Nanobody substitutions against a GNAT family acetyltransferase

The target is a GNAT family acetyltransferase from Gammaproteobacteria. Its site spans helices, strands and loops, mixing aromatic and aliphatic side chains with charged ones.

Target sequence: MEVHCKILKRQDSLKYRELRLESLKMHAELFGSDHETQSKLPKLFFERMIEDENENYVMIGAFSGQDLIGLCGLIPRDKKNSLEIVQMYVTSNARGKSTGQRLLSKAGSVLLNCSANTLELTVYSSNYVAIKSYESFGFNRVVDNGNEIIMTFQP

Starting nanobody sequence: EVQLVESGGGLVQPGGSLRLSCAASGFIFSSSFMSWVRQAPGKGLEWVADIVPDGSLKYYVDSVKGRFTISRDNAKKSLYLQMNSLRAEDTAVYYCARQLQGGQWDDVGGHRGQGTLVTVSS

The predicted pose of the binder on its target:
Amino acid sequence: MEVHCKILKRQDSLKYRELRLESLKMHAELFGSDHETQSKLPKLFFERMIEDENENYVMIGAFSGQDLIGLCGLIPRDKKNSLEIVQMYVTSNARGKSTGQRLLSKAGSVLLNCSANTLELTVYSSNYVAIKSYESFGFNRVVDNGNEIIMTFQP
Amino acid sequence: EVQLVESGGGLVQPGGSLRLSCAASGFIFSSSFMSWVRQAPGKGLEWVADIVPDGSLKYYVDSVKGRFTISRDNAKKSLYLQMNSLRAEDTAVYYCARQLQGGQWDDVGGHRGQGTLVTVSS
């Protein structure tokens, strides 16, 4: 299976919206779930950023052919010359096939192209699978407040 | 344990103002997208406003644009909603909500507080 990653452009905005809302559906039964509130928005945050082709708030998509199967958003963090990973997601049928690692690799390329030096993210302490995946890519834990961990990667 | 505690609700006349506050703890507030949502009597949840982590971008549902202002103070781990020119249809329980944070491999549900009641009535 060939997967390619690219920064999403204006023509990709509806595919982004569909996949983002699908990702939130997995937890729709929880009170205060993002699916309940986000599905009612006329535009999602990154949907706007993609349509505007914003240079600072970018969404990376992983594609299998024409199918969008993974997401990795990047937002700027001023203090550390870093980008923060947000909305990391891979569809269930694409997990265990290196799609997440390809998204992270593309995020590293975007980081270098904008002259930043650090990828940063926040993950729940209990999300052991995600933490292991980030460590496998080369992220290190730098803050642990008992509930959440900040991890960073410097290429 | 994520905690979000809303305050500042009350009874106010149409045209009046209220300022809602939300105290946050148990998570990295300065990295979180935050929202206000509300639930009017007999209705489902309605999104009101969003704010990005550094506060530089803000978004509102059309019905509150120009009347409500979302803001945050990352040093105080606090989220605010200034509500001006209040109308009867703004009557609702208002909730501070943390949007799903993006380092998760699978998205998990967001978090919200217990809410604060705003009643706009003459």

Every structure and every verdict on binding here comes from computation rather than measurement. Numbering runs sequentially along each chain, without an antibody scheme.

At the start, the binder's CDR1 loop meets target Arg77 and Glu148, CDR2 covers target Phe45, and CDR3 reaches target Met88, Tyr124 and Tyr134. Each variant carries substitutions in the binder and is compared with the parent sequence, the best design so far.

Q: What does Ser31→Arg in CDR1 do to complex formation?

A: It is predicted to favour it. Serine hydrogen-bonds to target Arg77, whereas arginine forms salt bridges with target Glu84 and Glu120 and lies against Ile150. Reaching the acidic pair apparently outweighs having a like charge beside target Arg77. This variant becomes the parent sequence.

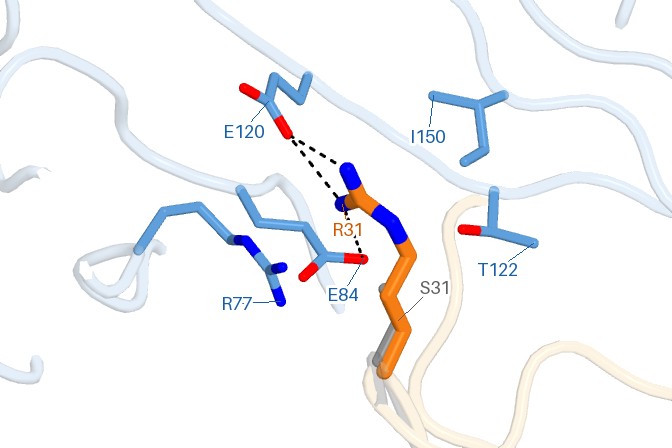
Ser31→Arg, with the old side chain gray, the new one orange, and target Arg77, Glu84, Glu120 and Ile150 blue. These views use one predicted model apiece and draw its polar contacts as dashes; the text follows the consensus of the predictions, so the two can differ.

Q: Do Val52→Glu, Gly102→Arg and Asp107→Tyr together help or hurt?

A: They are predicted to hurt badly. In the parent sequence, Val52 rests on target Phe45 and Gly102 pairs backbones with target Gln87. The variant cannot be placed reliably on the target, so there are no new contacts to explain the loss.

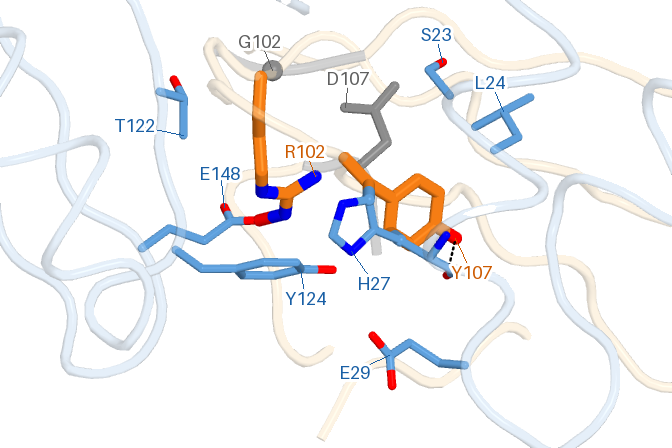
Asp107→Tyr and Gly102→Arg, with target His27, Tyr124 and Glu148.

Q: Are Leu100→Phe, Gly103→Arg and Asp107→Ile in CDR3 likely to strengthen binding?

A: No, weaker binding is predicted. Phe100 adds packing against target Leu24 and His27, and position 107 stays marginal. Arg103 meets target Tyr89 but gives up glycine's backbone hydrogen bonds to target Thr122 and Tyr134, a plausible cost.

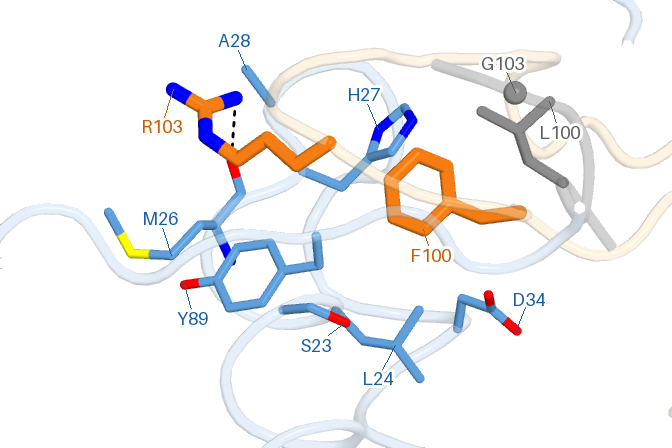
Gly103→Arg and Leu100→Phe, with target Leu24, His27 and Tyr89, the old binder overlaid on the new pose.

Q: Should we expect Val108→Tyr to leave binding intact, or change it?

A: Predicted binding stays about the same. Valine grazes target His27 and Tyr124, and the new ring settles against Tyr124 without evident benefit.

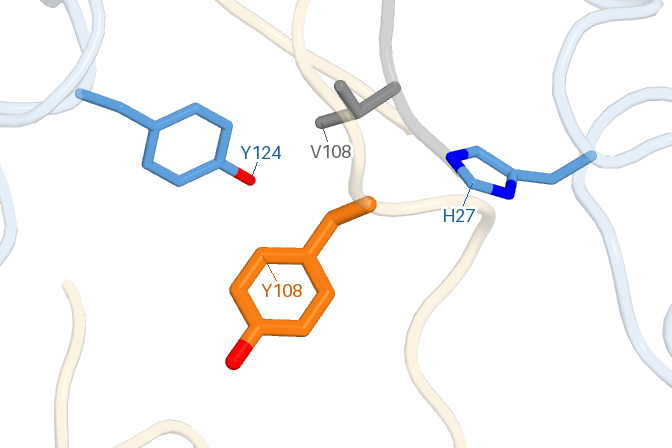
Val108→Tyr, with target His27 and Tyr124.

Q: Would Val52→Glu with Gly103→Leu make a stronger or a weaker candidate?

A: Weaker, as modelled. Position 52 trades packing on target Phe45 for a hydrogen bond to Tyr57, which loses its contact with binder Leu57. Leu103 touches target Val123 and Tyr124, but glycine's backbone bonds disappear again. Either exchange could be responsible.

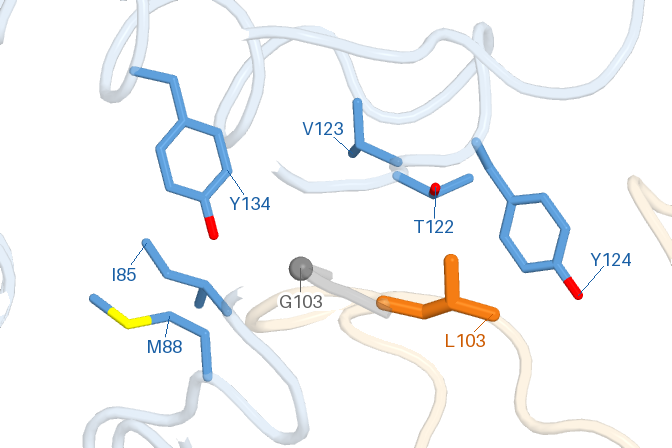
Gly103→Leu, with target Thr122, Val123, Tyr124 and Tyr134.

Q: Is binding hurt or helped by Phe33→Gln, Gly102→Ser and Gln104→Ile?

A: Severely hurt, the prediction says. The parent sequence sets Phe33 against target Phe45 and Ile75, while Gly102 and Gln104 hydrogen-bond to target Gln87 and Asn127. No dependable arrangement emerges for the variant, so the cause remains open.

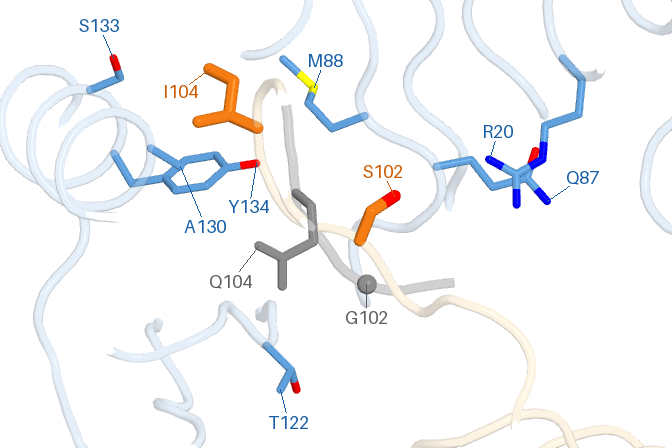
Gln104→Ile and Gly102→Ser overlaid on the earlier pose, with target Gln87, Met88 and Tyr134.

Q: How do Ser30→Asp and Asp106→Tyr affect complex formation?

A: They are predicted to favour it. Where serine only brushes target Arg77, Asp30 makes a salt bridge and a backbone hydrogen bond. Position 106, previously without a steady partner, hydrogen-bonds to target Asn127, and nearby binder Gly102 and Trp105 gain bonds to target Met88 and Tyr134. Either substitution may contribute, and both enter the parent sequence.

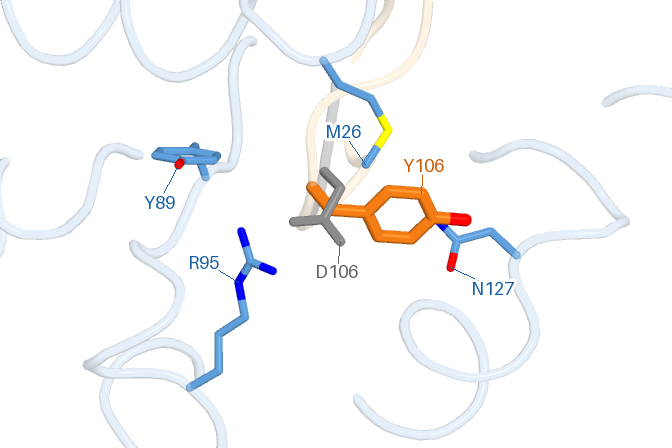
Asp106→Tyr, with target Tyr89, Arg95 and Asn127.

Q: Do Asp30→Gln, Arg98→His and Gln104→Val help or hurt?

A: They hurt greatly in the computed complex. Two salt bridges vanish, from Asp30 to target Arg77 and from Arg98 to target Glu148. Val104 finds target Met88, Ala130 and Tyr134 but drops glutamine's hydrogen bonds to Tyr124 and Asn127. The new packing seemingly cannot repay these polar losses.

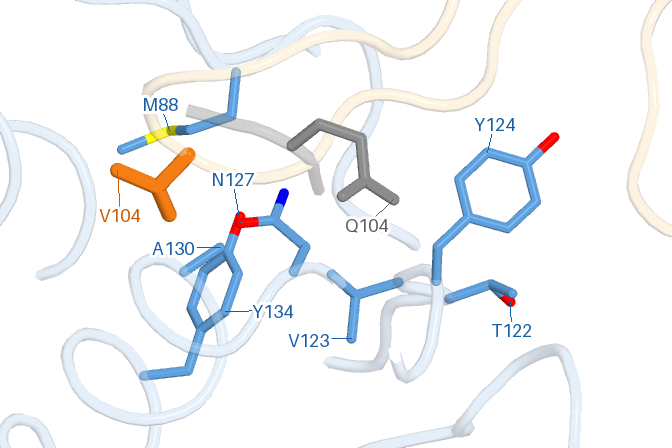
Gln104→Val, with target Met88, Asn127, Ala130 and Tyr134.

Q: Is Phe27→Lys with Val52→Met likely to strengthen binding?

A: No, it is expected to weaken it. Lys27 is as peripheral as the phenylalanine, but neighbouring Gly26 and Ile28 lose backbone bonds to target Asn147 and Glu148. Met52 keeps target Phe45 and adds Tyr57. A loosened CDR1 or extra bulk at 52 could be the reason.

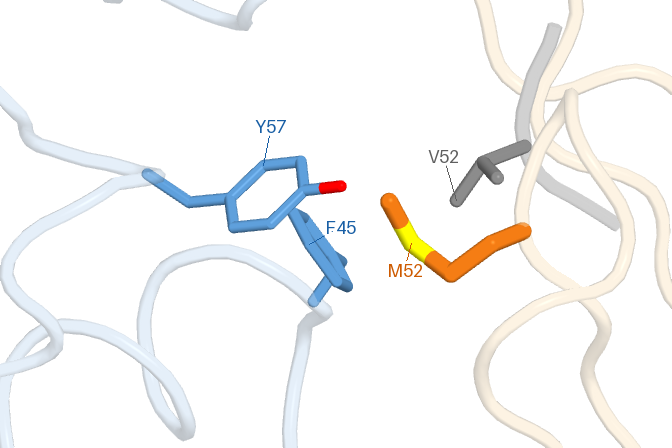
Val52→Met, with target Phe45 and Tyr57.

Q: Should Gln104→Trp change binding, or leave it intact?

A: It is predicted to leave it roughly intact. Tryptophan abandons glutamine's contacts with target Val123, Tyr124 and Asn127 to lie against Met88 and Gly100, while binder Gly102 and Gly103 lose backbone bonds. Gains and losses perhaps cancel, and the parent sequence stays.

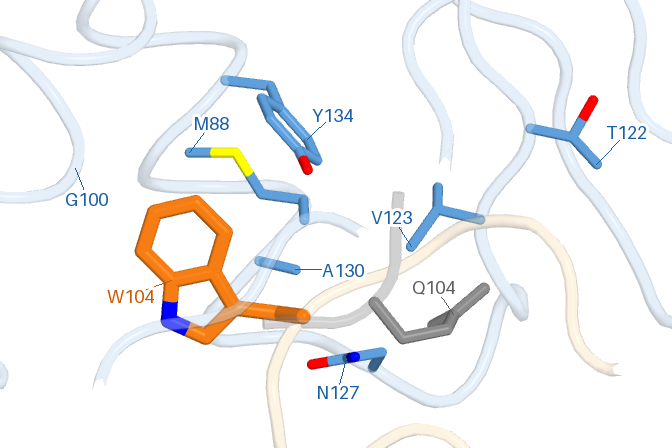
Gln104→Trp, with target Met88, Gly100 and Asn127.

Q: Is a variant with Arg31→Asp and Tyr59→Leu a stronger or a weaker candidate?

A: Weaker, by prediction. Asp31 pairs with target Arg77 and Lys80, but puts negative charge beside Glu84 and Glu120, arginine's former partners, and binder Asp30 loses its salt bridge. Leu59 keeps target Phe45 but not Arg48. Repulsion is a likely contributor, though it is not isolated.

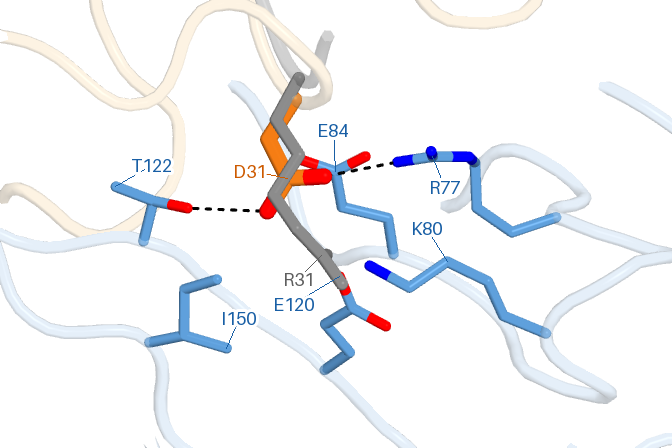
Arg31→Asp, with target Arg77, Lys80, Glu84 and Glu120.

Q: Would you say Tyr106→Ser with Gly109→Thr hurts or helps?

A: Neither, as modelled. The small serine loses the hydrogen bond to target Asn127, while Thr109 turns glycine's glancing contacts with target His27 and Tyr124 into hydrogen bonds. The trade looks even, and neither substitution is kept.

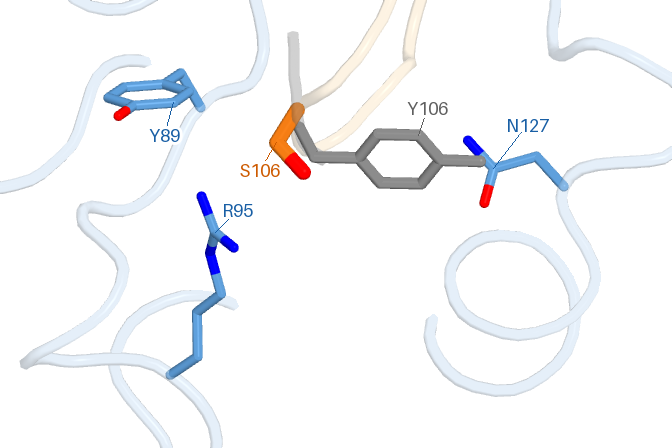
Tyr106→Ser, with target Tyr89, Arg95 and Asn127.

Q: What happens to complex formation with Ile28→Phe, Gln104→Trp and Tyr106→Gly?

A: It is predicted to be strongly favoured. The binder shifts, and Phe28 loses a backbone bond but extends its packing beyond target Glu148 and Ile150 to Thr122, Val143 and Asn145. Positions 104 and 106 both release target Asn127. Trp104 now lies against target Tyr89 and Arg95, and Gly103 pairs backbones with target Met88.

Since Trp104 alone makes little difference, the gain needs at least one companion. Gly106, itself scarcely in contact, may let the loop rearrange. All three join the parent sequence.

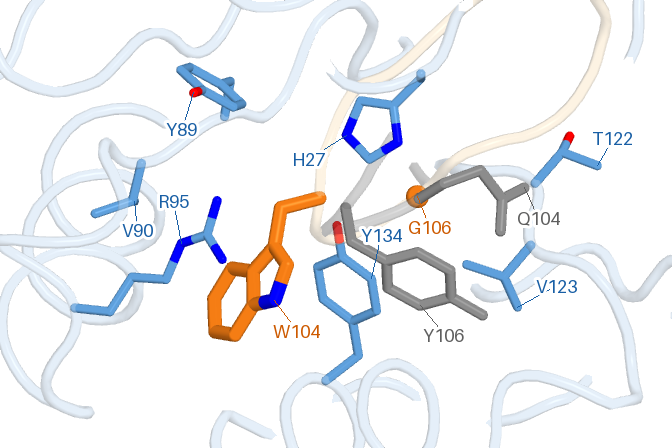
Gln104→Trp and Tyr106→Gly, with target Tyr89, Arg95 and Tyr134, the old binder overlaid on the new pose.

Q: Do Asp50→Asn, Leu57→Trp and Tyr59→Trp in CDR2 help or hurt?

A: Neither, according to the prediction. Position 50 stays at the fringe, Trp57 adds target Met49, and Trp59 loses target Arg48. Both rings still cover target Phe45, which may be what matters. The parent sequence is unchanged.

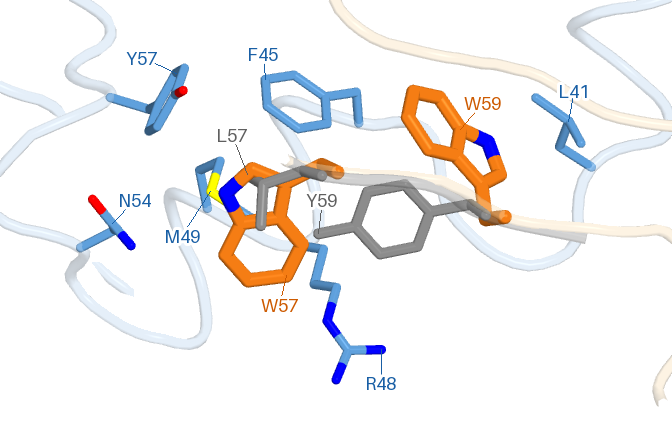
Leu57→Trp and Tyr59→Trp, with target Phe45, Arg48 and Met49.

Q: Is Val52→Tyr likely to strengthen binding?

A: No, predicted binding is far weaker. Tyrosine retains target Phe45 and adds Tyr57, but binder Pro53 leaves target Ile75 and binder Val108 leaves target Glu148. The ring may be too large to let the binder seat fully, consistent with every variant that lengthens this side chain faring worse.

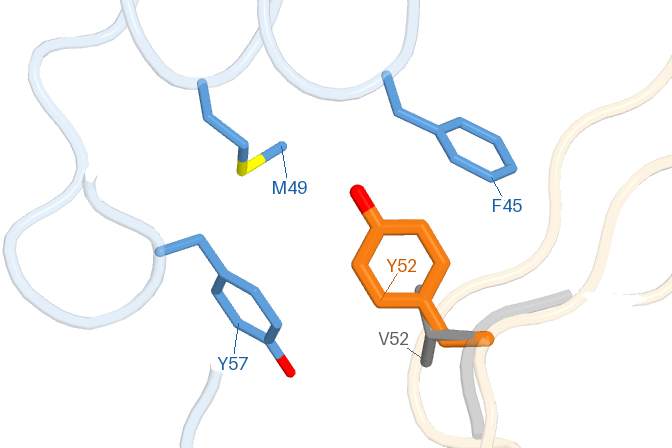
Val52→Tyr, with target Phe45, Met49 and Tyr57.

Q: Should we expect Phe33→Val, Leu57→Phe and Val108→Trp to preserve binding or change it?

A: A large change for the worse is predicted. The shorter Val33 hardly reaches target Phe45 and Ile75, and Phe57 exchanges target Phe45 and Tyr57 for Met49. In a shifted pose, position 108 moves from the target strand around Val123 to Leu24 and His27. Uncovering target Phe45 may explain part of the loss.

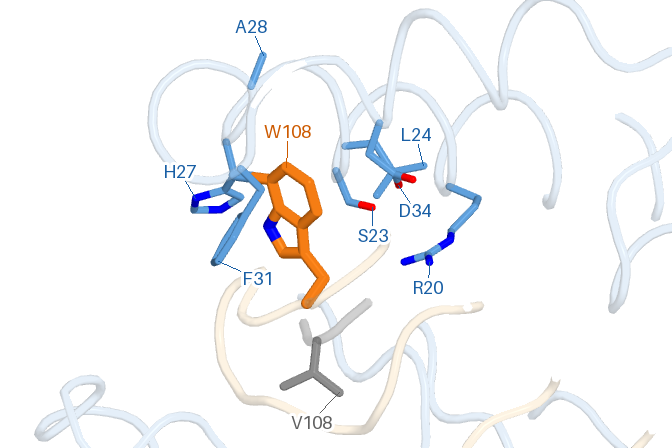
Val108→Trp, with target Leu24 and His27, the old binder overlaid on the new pose.

Q: Would Gln101→Met give a stronger or a weaker candidate?

A: An equivalent one, as computed. Methionine adds contact with target Val86, while binder Pro53 loses target Ile75. Either side chain allows the backbone bond to target Gln87, which may explain the tolerance. Glutamine stays.

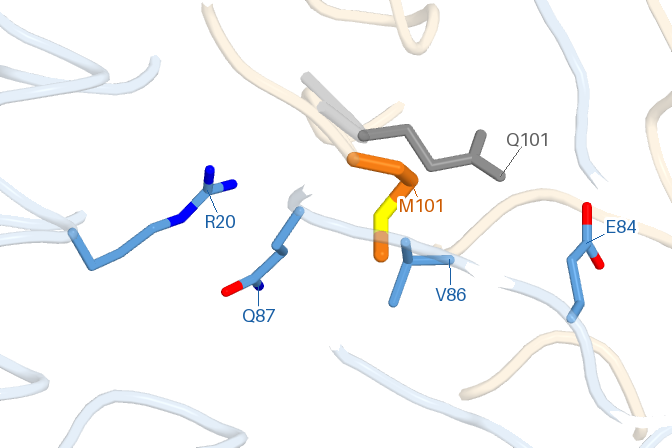
Gln101→Met, with target Val86 and Gln87.

Q: Do Pro53→Tyr and Asp54→Gly hurt or help binding?

A: They are predicted to hurt it greatly. Tyr53 keeps target Ile75, adds Arg77 and hydrogen-bonds to the backbone of Pro76, while position 54 loses a faint contact with target Tyr57. Binder Asp30 loses its salt bridge to target Arg77. That loss may matter, as may the flexibility of a loop that drops a proline and gains a glycine.

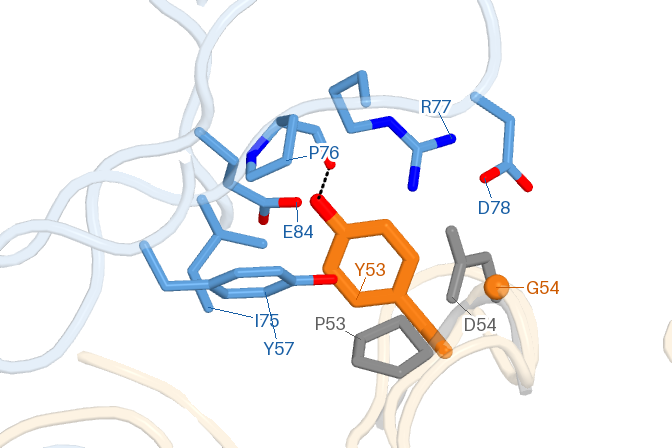
Pro53→Tyr and Asp54→Gly, with target Ile75, Pro76 and Arg77.

The best design overall carries Ile28→Phe, Ser30→Asp, Ser31→Arg, Gln104→Trp and Asp106→Gly. Its interface is modelled with confidence, and its predicted binding is far better than at the start.

Final sequence: EVQLVESGGGLVQPGGSLRLSCAASGFFFDRSFMSWVRQAPGKGLEWVADIVPDGSLKYYVDSVKGRFTISRDNAKKSLYLQMNSLRAEDTAVYYCARQLQGGWWGDVGGHRGQGTLVTVSS

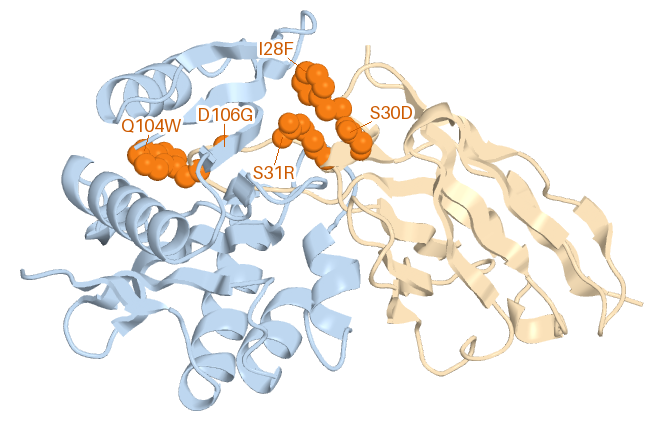
The final complex, with the target pale blue, the binder pale orange and side chains that differ from the start as orange spheres.

In CDR1, the predictions favour matched charges, with Arg31 facing target Glu84 and Glu120 and Asp30 facing target Arg77. They also favour aromatic packing, with Phe28 near target Ile150 and Phe33 on target Phe45 and Ile75. Compact Val52 and Pro53, with hydrophobic or aromatic side chains at 57 and 59, complete the cover of that patch.

In CDR3, they favour Arg98 opposite target Glu148, backbone pairing with target Gln87 and Met88, Trp104 against target Tyr89 and Arg95, Trp105 against target Met88 and Tyr134, and glycines at 103 and 106. Of the retained substitutions, only Arg31 shows a gain on its own. The predictions argue most directly against bulk at 52 and, from combined substitutions, against an acid at 31, smaller side chains at 33, large ones at 53 or 103, and breaking the salt bridges.